# Side-chain changes in a minibinder against a DUF4129 domain

The target is a DUF4129 domain-containing protein from Chloroflexota.

Target sequence: MDKLPPGSGACCLPRVSGITYIQVGERGDSVGMSNLDTVFQQLFALRRRPEDTSDDELVGMARKYNYIPRQPAIEAEYAVALRRAYALFISRQEQ

Starting binder sequence: MSLEELLYKIIKDPDKSPEDYHEELEEALDRNGEKLFNKIEEIMNEFFKKIEEVEDLESYEEYDEYARRLMRLYEYVIRLEEKRLRRRRQNQ

The two are predicted to dock like this:
């Protein structure tokens, strides 16, 4: 099986809902750390706590590595998720 | 079932929330660890790309809805992992 998709199961997703399965490609083997881990490492190195990092800063930093639509509702909801993910990242460092 | 197949099953289910898939998500965390979070992030990025690319309202609304469902799933899995971390520390 080639690198895209990693297996035949990815191409078998049904289309009954009207949206086709989006194949997320990987270049070569696993690249390791996610783009968001890079963002969180930068925040952590700057000693920024999750509660001290604004929504705009979280979304702005994430936008360097990800496509984030310029829509206030999406940006606001994603900022909530990003802040929580950063808190989890910090928690994992304290093991 | 692959990790992508599980995630698409959950976000496409109109009748269930991520909480209804608790057992499957626990197993996915056990087997995949951080790869689960990475895969969710990758799929979310592709949905975000599509939201900016598509030109018709119907496609836009479908990708927007799936992206929002995926964000809620991401939040749930984060909370699940937080609880798992606390349990592991208490067993020390």
């Amino acid at each position: 099986m080639d690198k895209l998709p990693p297996g035949s199961g990815a191409c078998c997703l049904p289309r009954v809902s009207g949206i086709t399965y989006i194949q997320v490609g990987e270049r070569g083997d696993s690249v390791g750390m996610s783009n968001l881990d890079t963002v969180f490492q930068q925040l952590f190195a700057l000693r920024r706590r999750p509660e001290d990092t604004s929504d705009d800063e979280l979304v702005g930093m994430a936008r360097k590595y990800n496509y984030i639509p310029r829509q206030p509702a999406i940006e606001a909801e994603y900022a909530v998720a990003l802040r929580r993910a950063y808190a989890l990242f910090i928690s994992r460092q304290e093991q | 079932m692959s990790l992508e197949e599980l995630l698409y099953k959950i976000i496409k289910d109109p009748d269930k929330s991520p909480e209804d898939y608790h057992e499957e998500l626990e197993e996915a965390l056990d087997r995949n660890g951080e790869k689960l979070f990475n895969k969710i992030e990758e799929i979310m990025n592709e949905f975000f790309k599509k939201i900016e690319e598509v030109e018709d309202l119907e496609s836009y609304e479908e990708y927007d809805e799936y992206a929002r469902r995926l964000m809620r799933l991401y939040e749930y899995v984060i909370r699940l992992e937080e609880k798992r971390l606390r349990r592991r520390r208490q067993n020390q």

All structures and binding changes described here come from computational predictions for each variant, not from measurements.

## The target's Tyr67 loop and the helix beyond it

The first design puts aspartate in place of Glu52, in the binder's third helix, and isoleucine in place of Met71, in its fourth. The pair is expected to enhance affinity and becomes the running best. Glu52 rests on the target's Pro69, whereas the shorter Asp52 lies against Tyr67 and hydrogen-bonds to it. Ile71 keeps methionine's contacts with target Glu77 and Tyr78, and binder Glu75 trades an unfavorable approach to target Glu77 for a salt bridge with Arg84. Either change could be responsible.

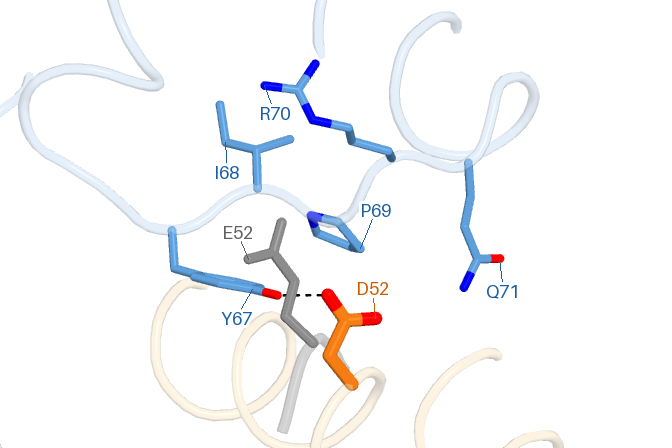
Aspartate in place of Glu52 near target Tyr67, Pro69 and Gln71, with the old side chain gray, the new one orange and target residues blue. Here and below, any dashes link polar atoms that lie close in one sampled model; only those that persist from model to model count as bonds in the text.

Alanine in place of Asp52, with leucine in place of Tyr60, is expected to reduce affinity sharply. Alanine loses the hold on target Tyr67. Leucine only grazes target Gln71, which Tyr60 both leans on and hydrogen-bonds to. The binder shifts, and its Glu82 loses a salt bridge to target Arg84. Removing both polar anchors together may be the cause, and neither change is kept.

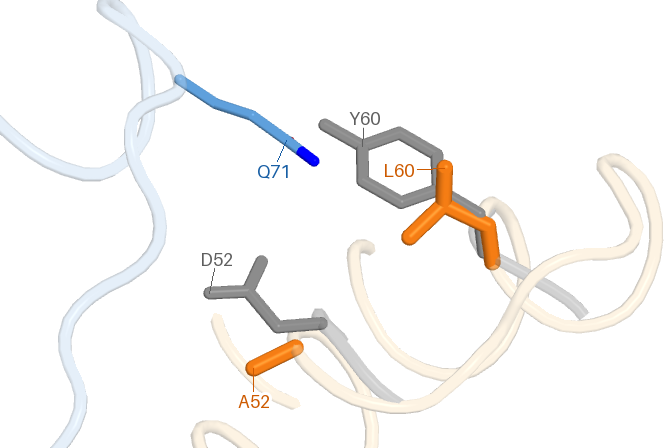
Alanine in place of Asp52 and leucine in place of Tyr60 with target Gln71, the old binder laid onto the new pose.

## Around the target's Leu36 and Leu88

Predicted affinity falls steeply with tyrosine in place of Glu41 and arginine in place of Tyr74, and no reliable binding arrangement emerges. In the running best, Glu41 hydrogen-bonds to target Ser34 and touches Leu36, while Tyr74 covers target Leu36, Ala81 and Ala85. A charge probably suits that nonpolar patch poorly, though the bulky ring at binder position 41 may also interfere.

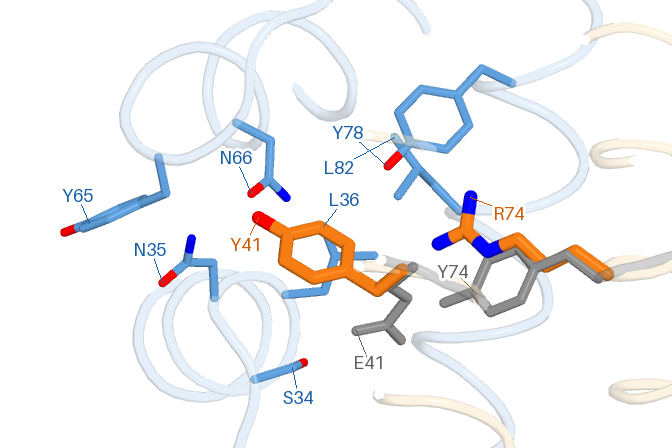
Tyrosine in place of Glu41 and arginine in place of Tyr74, laid onto the earlier pose near target Ser34, Leu36 and Tyr78.

Tryptophan in place of Phe37 and methionine in place of Ile78 are likewise expected to reduce affinity greatly, leaving the binder's placement uncertain. Both original residues touch target Leu88, and Ile78 also sits against Arg84 and Ala85. The replacements are still hydrophobic but reach farther, so crowding is a plausible explanation.

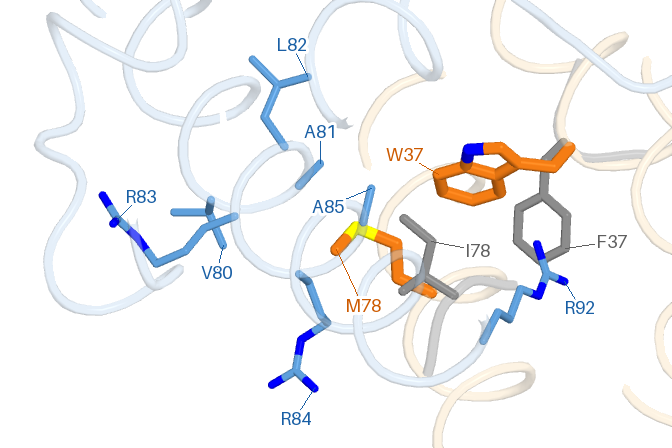
Tryptophan in place of Phe37 and methionine in place of Ile78, laid onto the earlier pose near target Ala81, Arg84 and Ala85.

## The binder's third helix against Tyr67

With arginine in place of Lys49, expected affinity is essentially unchanged. Both long, positive side chains lie against target Tyr67. The binder moves, and its Asn45 gains a hydrogen bond to target Asn66, but the running best stays as it is.

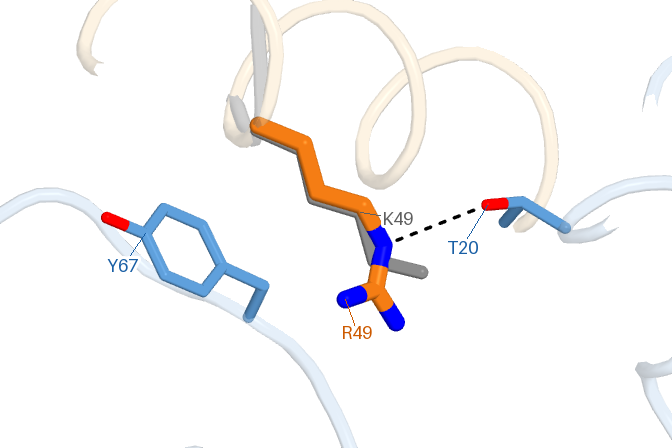
Arginine in place of Lys49 near target Thr20 and Tyr67, the old binder laid onto the new pose.

Leucine in place of Phe37, together with tyrosine in place of Phe48, also makes little predicted difference. Leucine only brushes target Leu88 and Arg92. Tyr48 retains target Tyr67, Pro69 and Tyr78 but lets go of Ile68 and Ile74. In the shifted complex, binder Glu41 gains hydrogen bonds to target Asn66 and the Leu36 backbone, perhaps offsetting the lost packing. The pair is not carried forward.

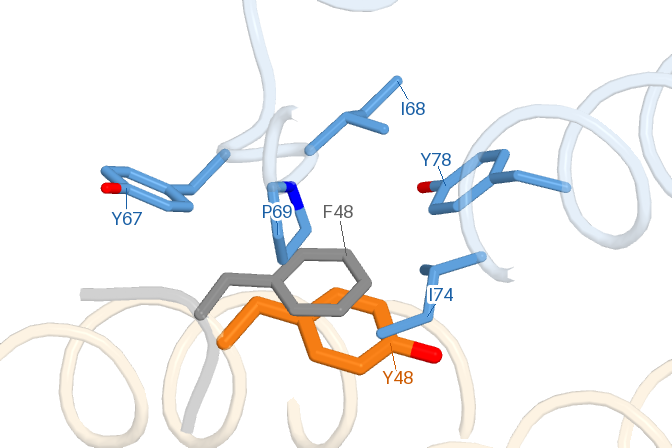
Tyrosine in place of Phe48 among target Tyr67, Ile68, Pro69, Ile74 and Tyr78.

## The long helical face and its margins

The next design has methionine in place of Glu62 and glutamate in place of Ile78. It is expected to reduce affinity severely and yields no dependable model of the complex. Glu62 has no lasting target contact, which makes position 78 the likelier cause. Although target Arg84 is close, a carboxylate there would also face Ala85 and Leu88, which cannot replace the water it gives up.

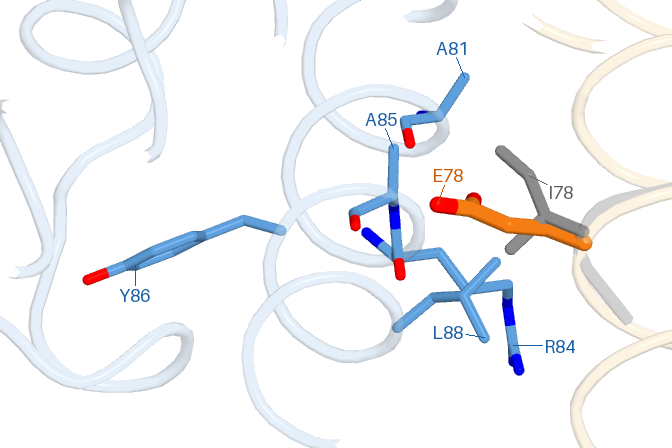
Glutamate in place of Ile78, laid onto the earlier pose near target Arg84, Ala85 and Leu88.

Glycine in place of Asn45 and serine in place of Glu62 are expected to reduce affinity. Glycine forfeits asparagine's hydrogen bond to the target's Tyr67 backbone and may loosen the binder's third helix. Neither residue at position 62 makes a stable contact. The binder shifts, and its Arg89 loses a hydrogen bond to the backbone of target Ser91.

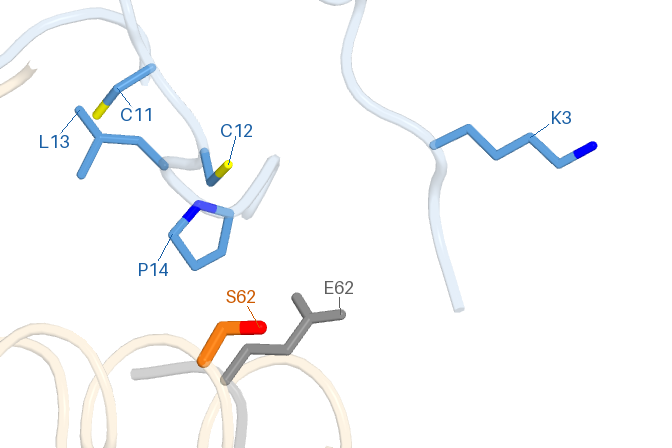
Serine in place of Glu62, shown with target Lys3, Cys11, Cys12, Leu13 and Pro14.

A large loss of affinity is predicted for arginine in place of Tyr8, in the binder's first helix, with aspartate in place of Leu85, in its fourth. Leu85 makes only glancing contacts, and Asp85 forms a salt bridge with target Arg92. However, Arg8 loses tyrosine's contact with target Thr20, and as the binder moves, its Phe37 and Phe48 part from target Leu88 and Ile68, respectively. A new salt bridge does not guarantee a better interface.

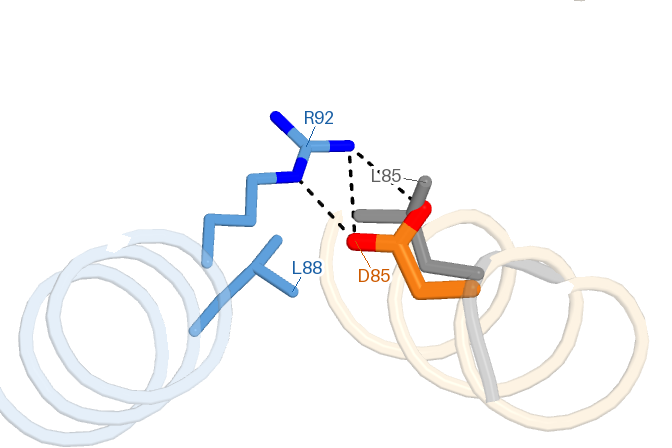
Aspartate in place of Leu85 near target Leu88 and Arg92, the old binder laid onto the new pose.

## Along the loop from Asn66 to Gln71

Histidine in place of Asn45, paired with arginine in place of Tyr63, lowers the expected affinity. His45 hydrogen-bonds to target Asn66 instead of the Tyr67 backbone, while position 63 has no persistent target contact before or after. The binder repositions, separating its Phe48 from target Ile74 and breaking its Arg68 salt bridge with target Glu77. These indirect losses may explain the decline.

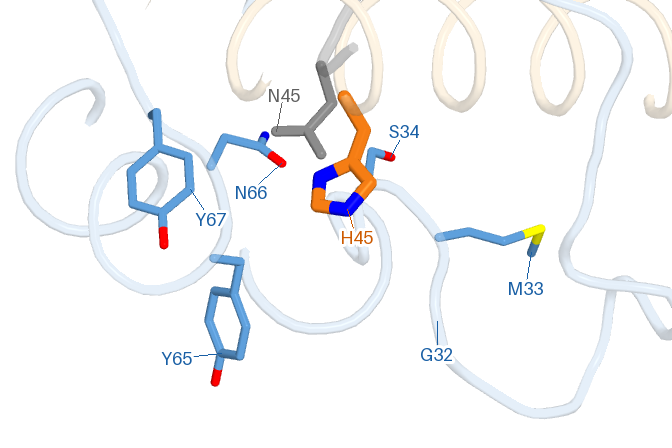
Histidine in place of Asn45 near target Ser34, Asn66 and Tyr67.

Threonine in place of Asp52 and aspartate in place of Glu62 should leave predicted affinity about level. Thr52 gives up the hydrogen bond to target Tyr67 and settles on Pro69. Binder Asp62 and Tyr63 now touch target Ile19, and binder Tyr8 meets target Tyr21. The hydrogen bond thus seems dispensable when other contacts form. The running best keeps Asp52 and Glu62.

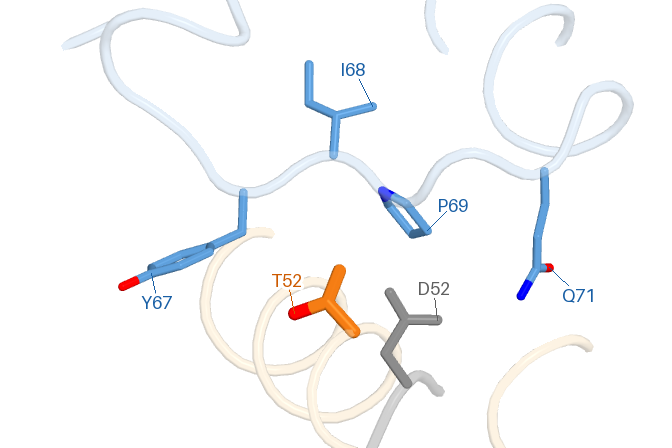
Threonine in place of Asp52 near target Tyr67, Ile68, Pro69 and Gln71.

## The target's Glu77, Arg84 and Arg92

Proline in place of Arg68, with leucine in place of Glu81, is expected to reduce affinity drastically, and the binder finds no convincing position. The changes remove the charges that pair with target Glu77 and Arg92, respectively. Proline also lacks the backbone hydrogen that a helix needs, so it may distort the binder's fourth helix.

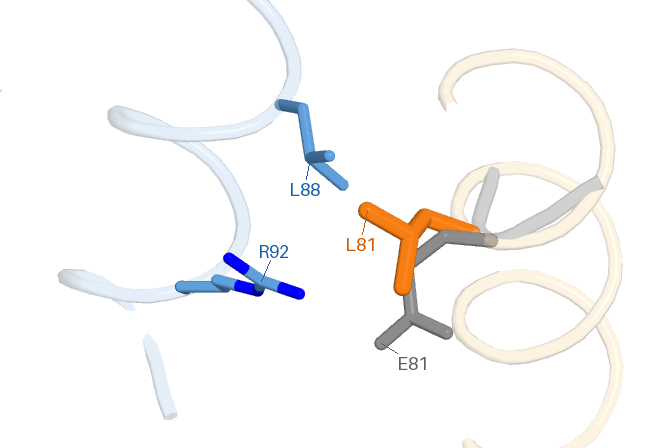
Leucine in place of Glu81, laid onto the earlier pose near target Leu88 and Arg92.

No appreciable change in affinity is expected from methionine in place of Lys49 and aspartate in place of Glu82. Methionine lies against target Tyr67 as lysine does, suggesting that this contact needs no charge. The shorter Asp82 loses the salt bridge to target Arg84 and just reaches Leu88, while binder Arg89 gains a hydrogen bond to target Ser91. Neither change is retained.

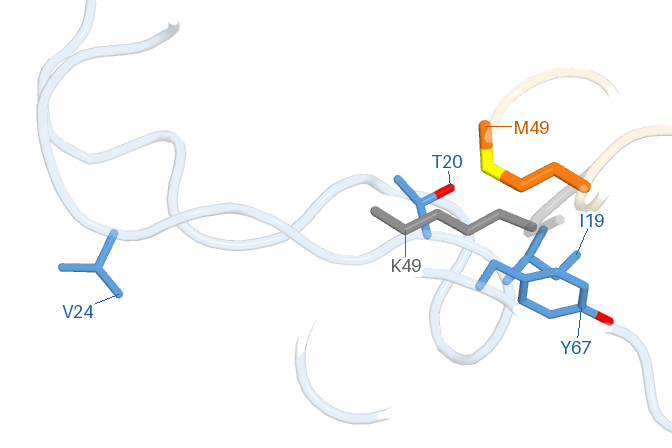
Methionine in place of Lys49 near target Ile19, Thr20, Val24 and Tyr67.

Threonine in place of Ile78 is expected to enhance affinity, and this design becomes the running best. Threonine is branched like isoleucine but smaller, and it still touches target Arg84, Ala85 and Leu88. The binder shifts so that its Glu41 hydrogen-bonds to target Asn66 and the Leu36 backbone, and its Glu75 takes over contact with target Ala81 from its Tyr74. A compact, uncharged residue may let the helices seat better, which would fit the poor showing of the designs with methionine or glutamate here.

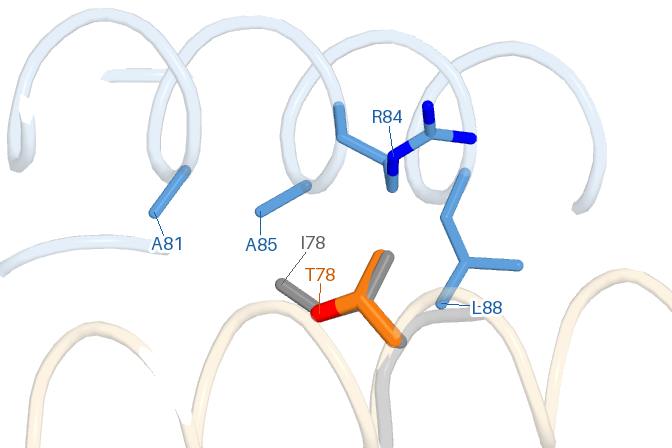
Threonine in place of Ile78 beside target Ala81, Arg84, Ala85 and Leu88.

On this running best, methionine in place of Glu82 brings a large predicted drop in affinity and no trustworthy binding geometry. Glu82 lies against target Arg84 and Leu88 and forms a salt bridge with the arginine. The earlier aspartate design tolerated losing that bridge, so what matters may be keeping a negative charge near the target's arginines.

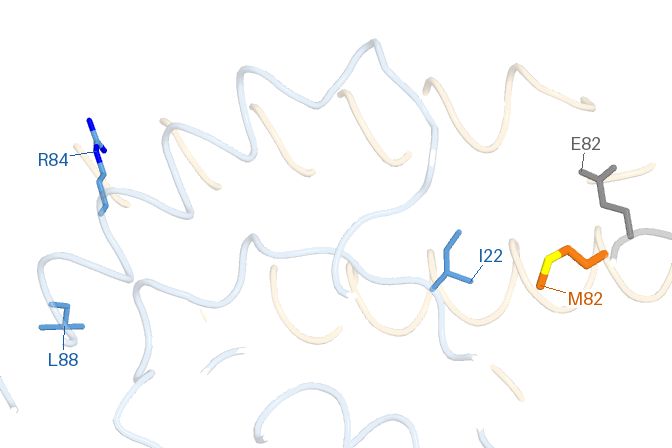
Methionine in place of Glu82 near target Ile22, Arg84 and Leu88.

## Around the target's Gln71 and Ile74

Histidine in place of Asp64 and phenylalanine in place of Arg68 are expected to reduce affinity heavily, again without a well-defined complex. Asp64 only skims target Gln71 and Ile74, but Arg68 forms a salt bridge with target Glu77 that phenylalanine cannot supply. Both designs that replace Arg68 fare badly, although each carries another change that could share the blame.

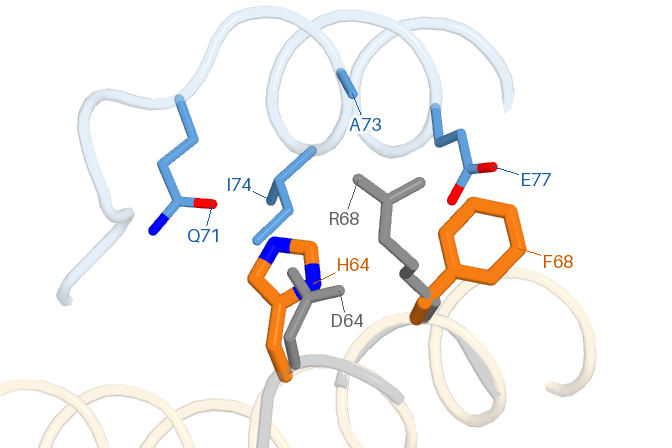
Histidine in place of Asp64 and phenylalanine in place of Arg68, laid onto the earlier pose near target Gln71, Ile74 and Glu77.

Arginine in place of Lys49, now with valine in place of Asp64, is expected to enhance affinity, and both changes enter the running best. Valine packs against target Gln71 and Ile74, offering a nonpolar surface where aspartate offered a charge. Binder Ile71 also reaches target Ile74, and binder Tyr74 regains target Ala81, though binder Phe37 leaves target Leu88. Arg49 hardly contacts target Tyr67 and was neutral by itself on an earlier background, so valine is the likelier source of the gain.

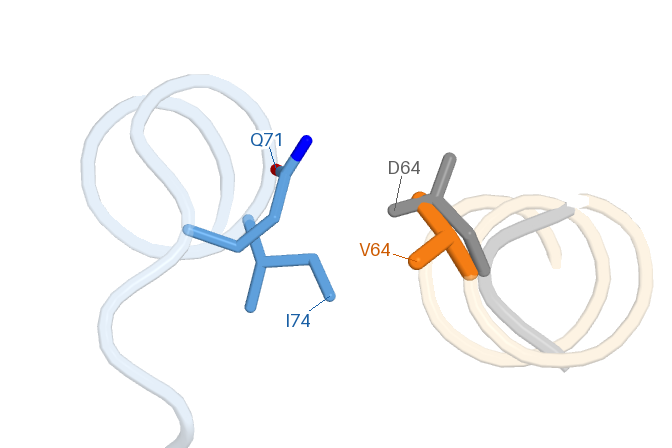
Valine in place of Asp64 beside target Gln71 and Ile74, the old binder laid onto the new pose.

## The interface as a whole

This last design is the best overall, carrying Arg49, Asp52, Val64, Ile71 and Thr78. Its interface is modelled with confidence, and its affinity is expected to be much higher than that of the starting binder.

Final binder sequence: MSLEELLYKIIKDPDKSPEDYHEELEEALDRNGEKLFNKIEEIMNEFFRKIDEVEDLESYEEYVEYARRLIRLYEYVTRLEEKRLRRRRQNQ

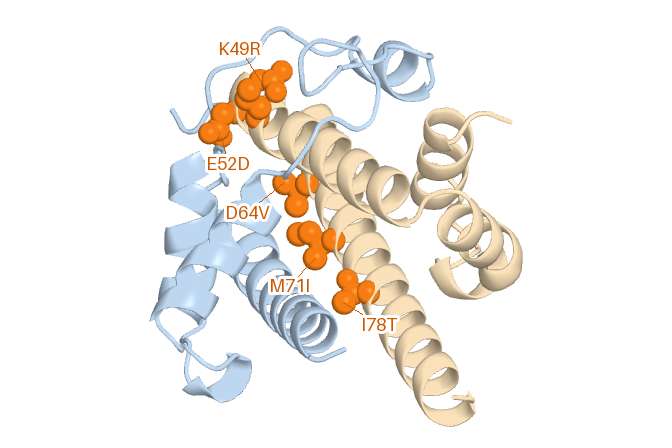
The final complex, with the target pale blue, the binder pale orange and side chains that differ from the start as orange spheres.

The predictions favor a binder whose third and fourth helices cover the target's nonpolar surfaces. Binder Met44, Phe48, Ile51, Val64 and Ile71 together cover target Pro69, Ile74 and Tyr78, and binder Tyr74 spans target Leu36, Ala81 and Ala85. Position 78, facing target Ala85 and Leu88, does best with a small, uncharged side chain.

Around this core, the predictions favor complementary polar groups. Binder Arg68 and Arg72 pair with target Glu77, binder Glu75 and Glu82 with target Arg84, and binder Glu81 with target Arg92. Binder Glu41 hydrogen-bonds to the target's Ser34 to Leu36 stretch, while binder Asn45 and the short Asp52 meet the loop at target Asn66 and Tyr67. Position 49 accepts several long side chains.

The clearest thing to avoid is a hydrophobic residue in place of the acid at binder position 82. Evidence from paired changes also argues against replacing Arg68, placing charges at 74 or 78, adding bulk at 37 or 41, removing the polar groups at both 52 and 60, and putting glycine or proline into the contacting helices.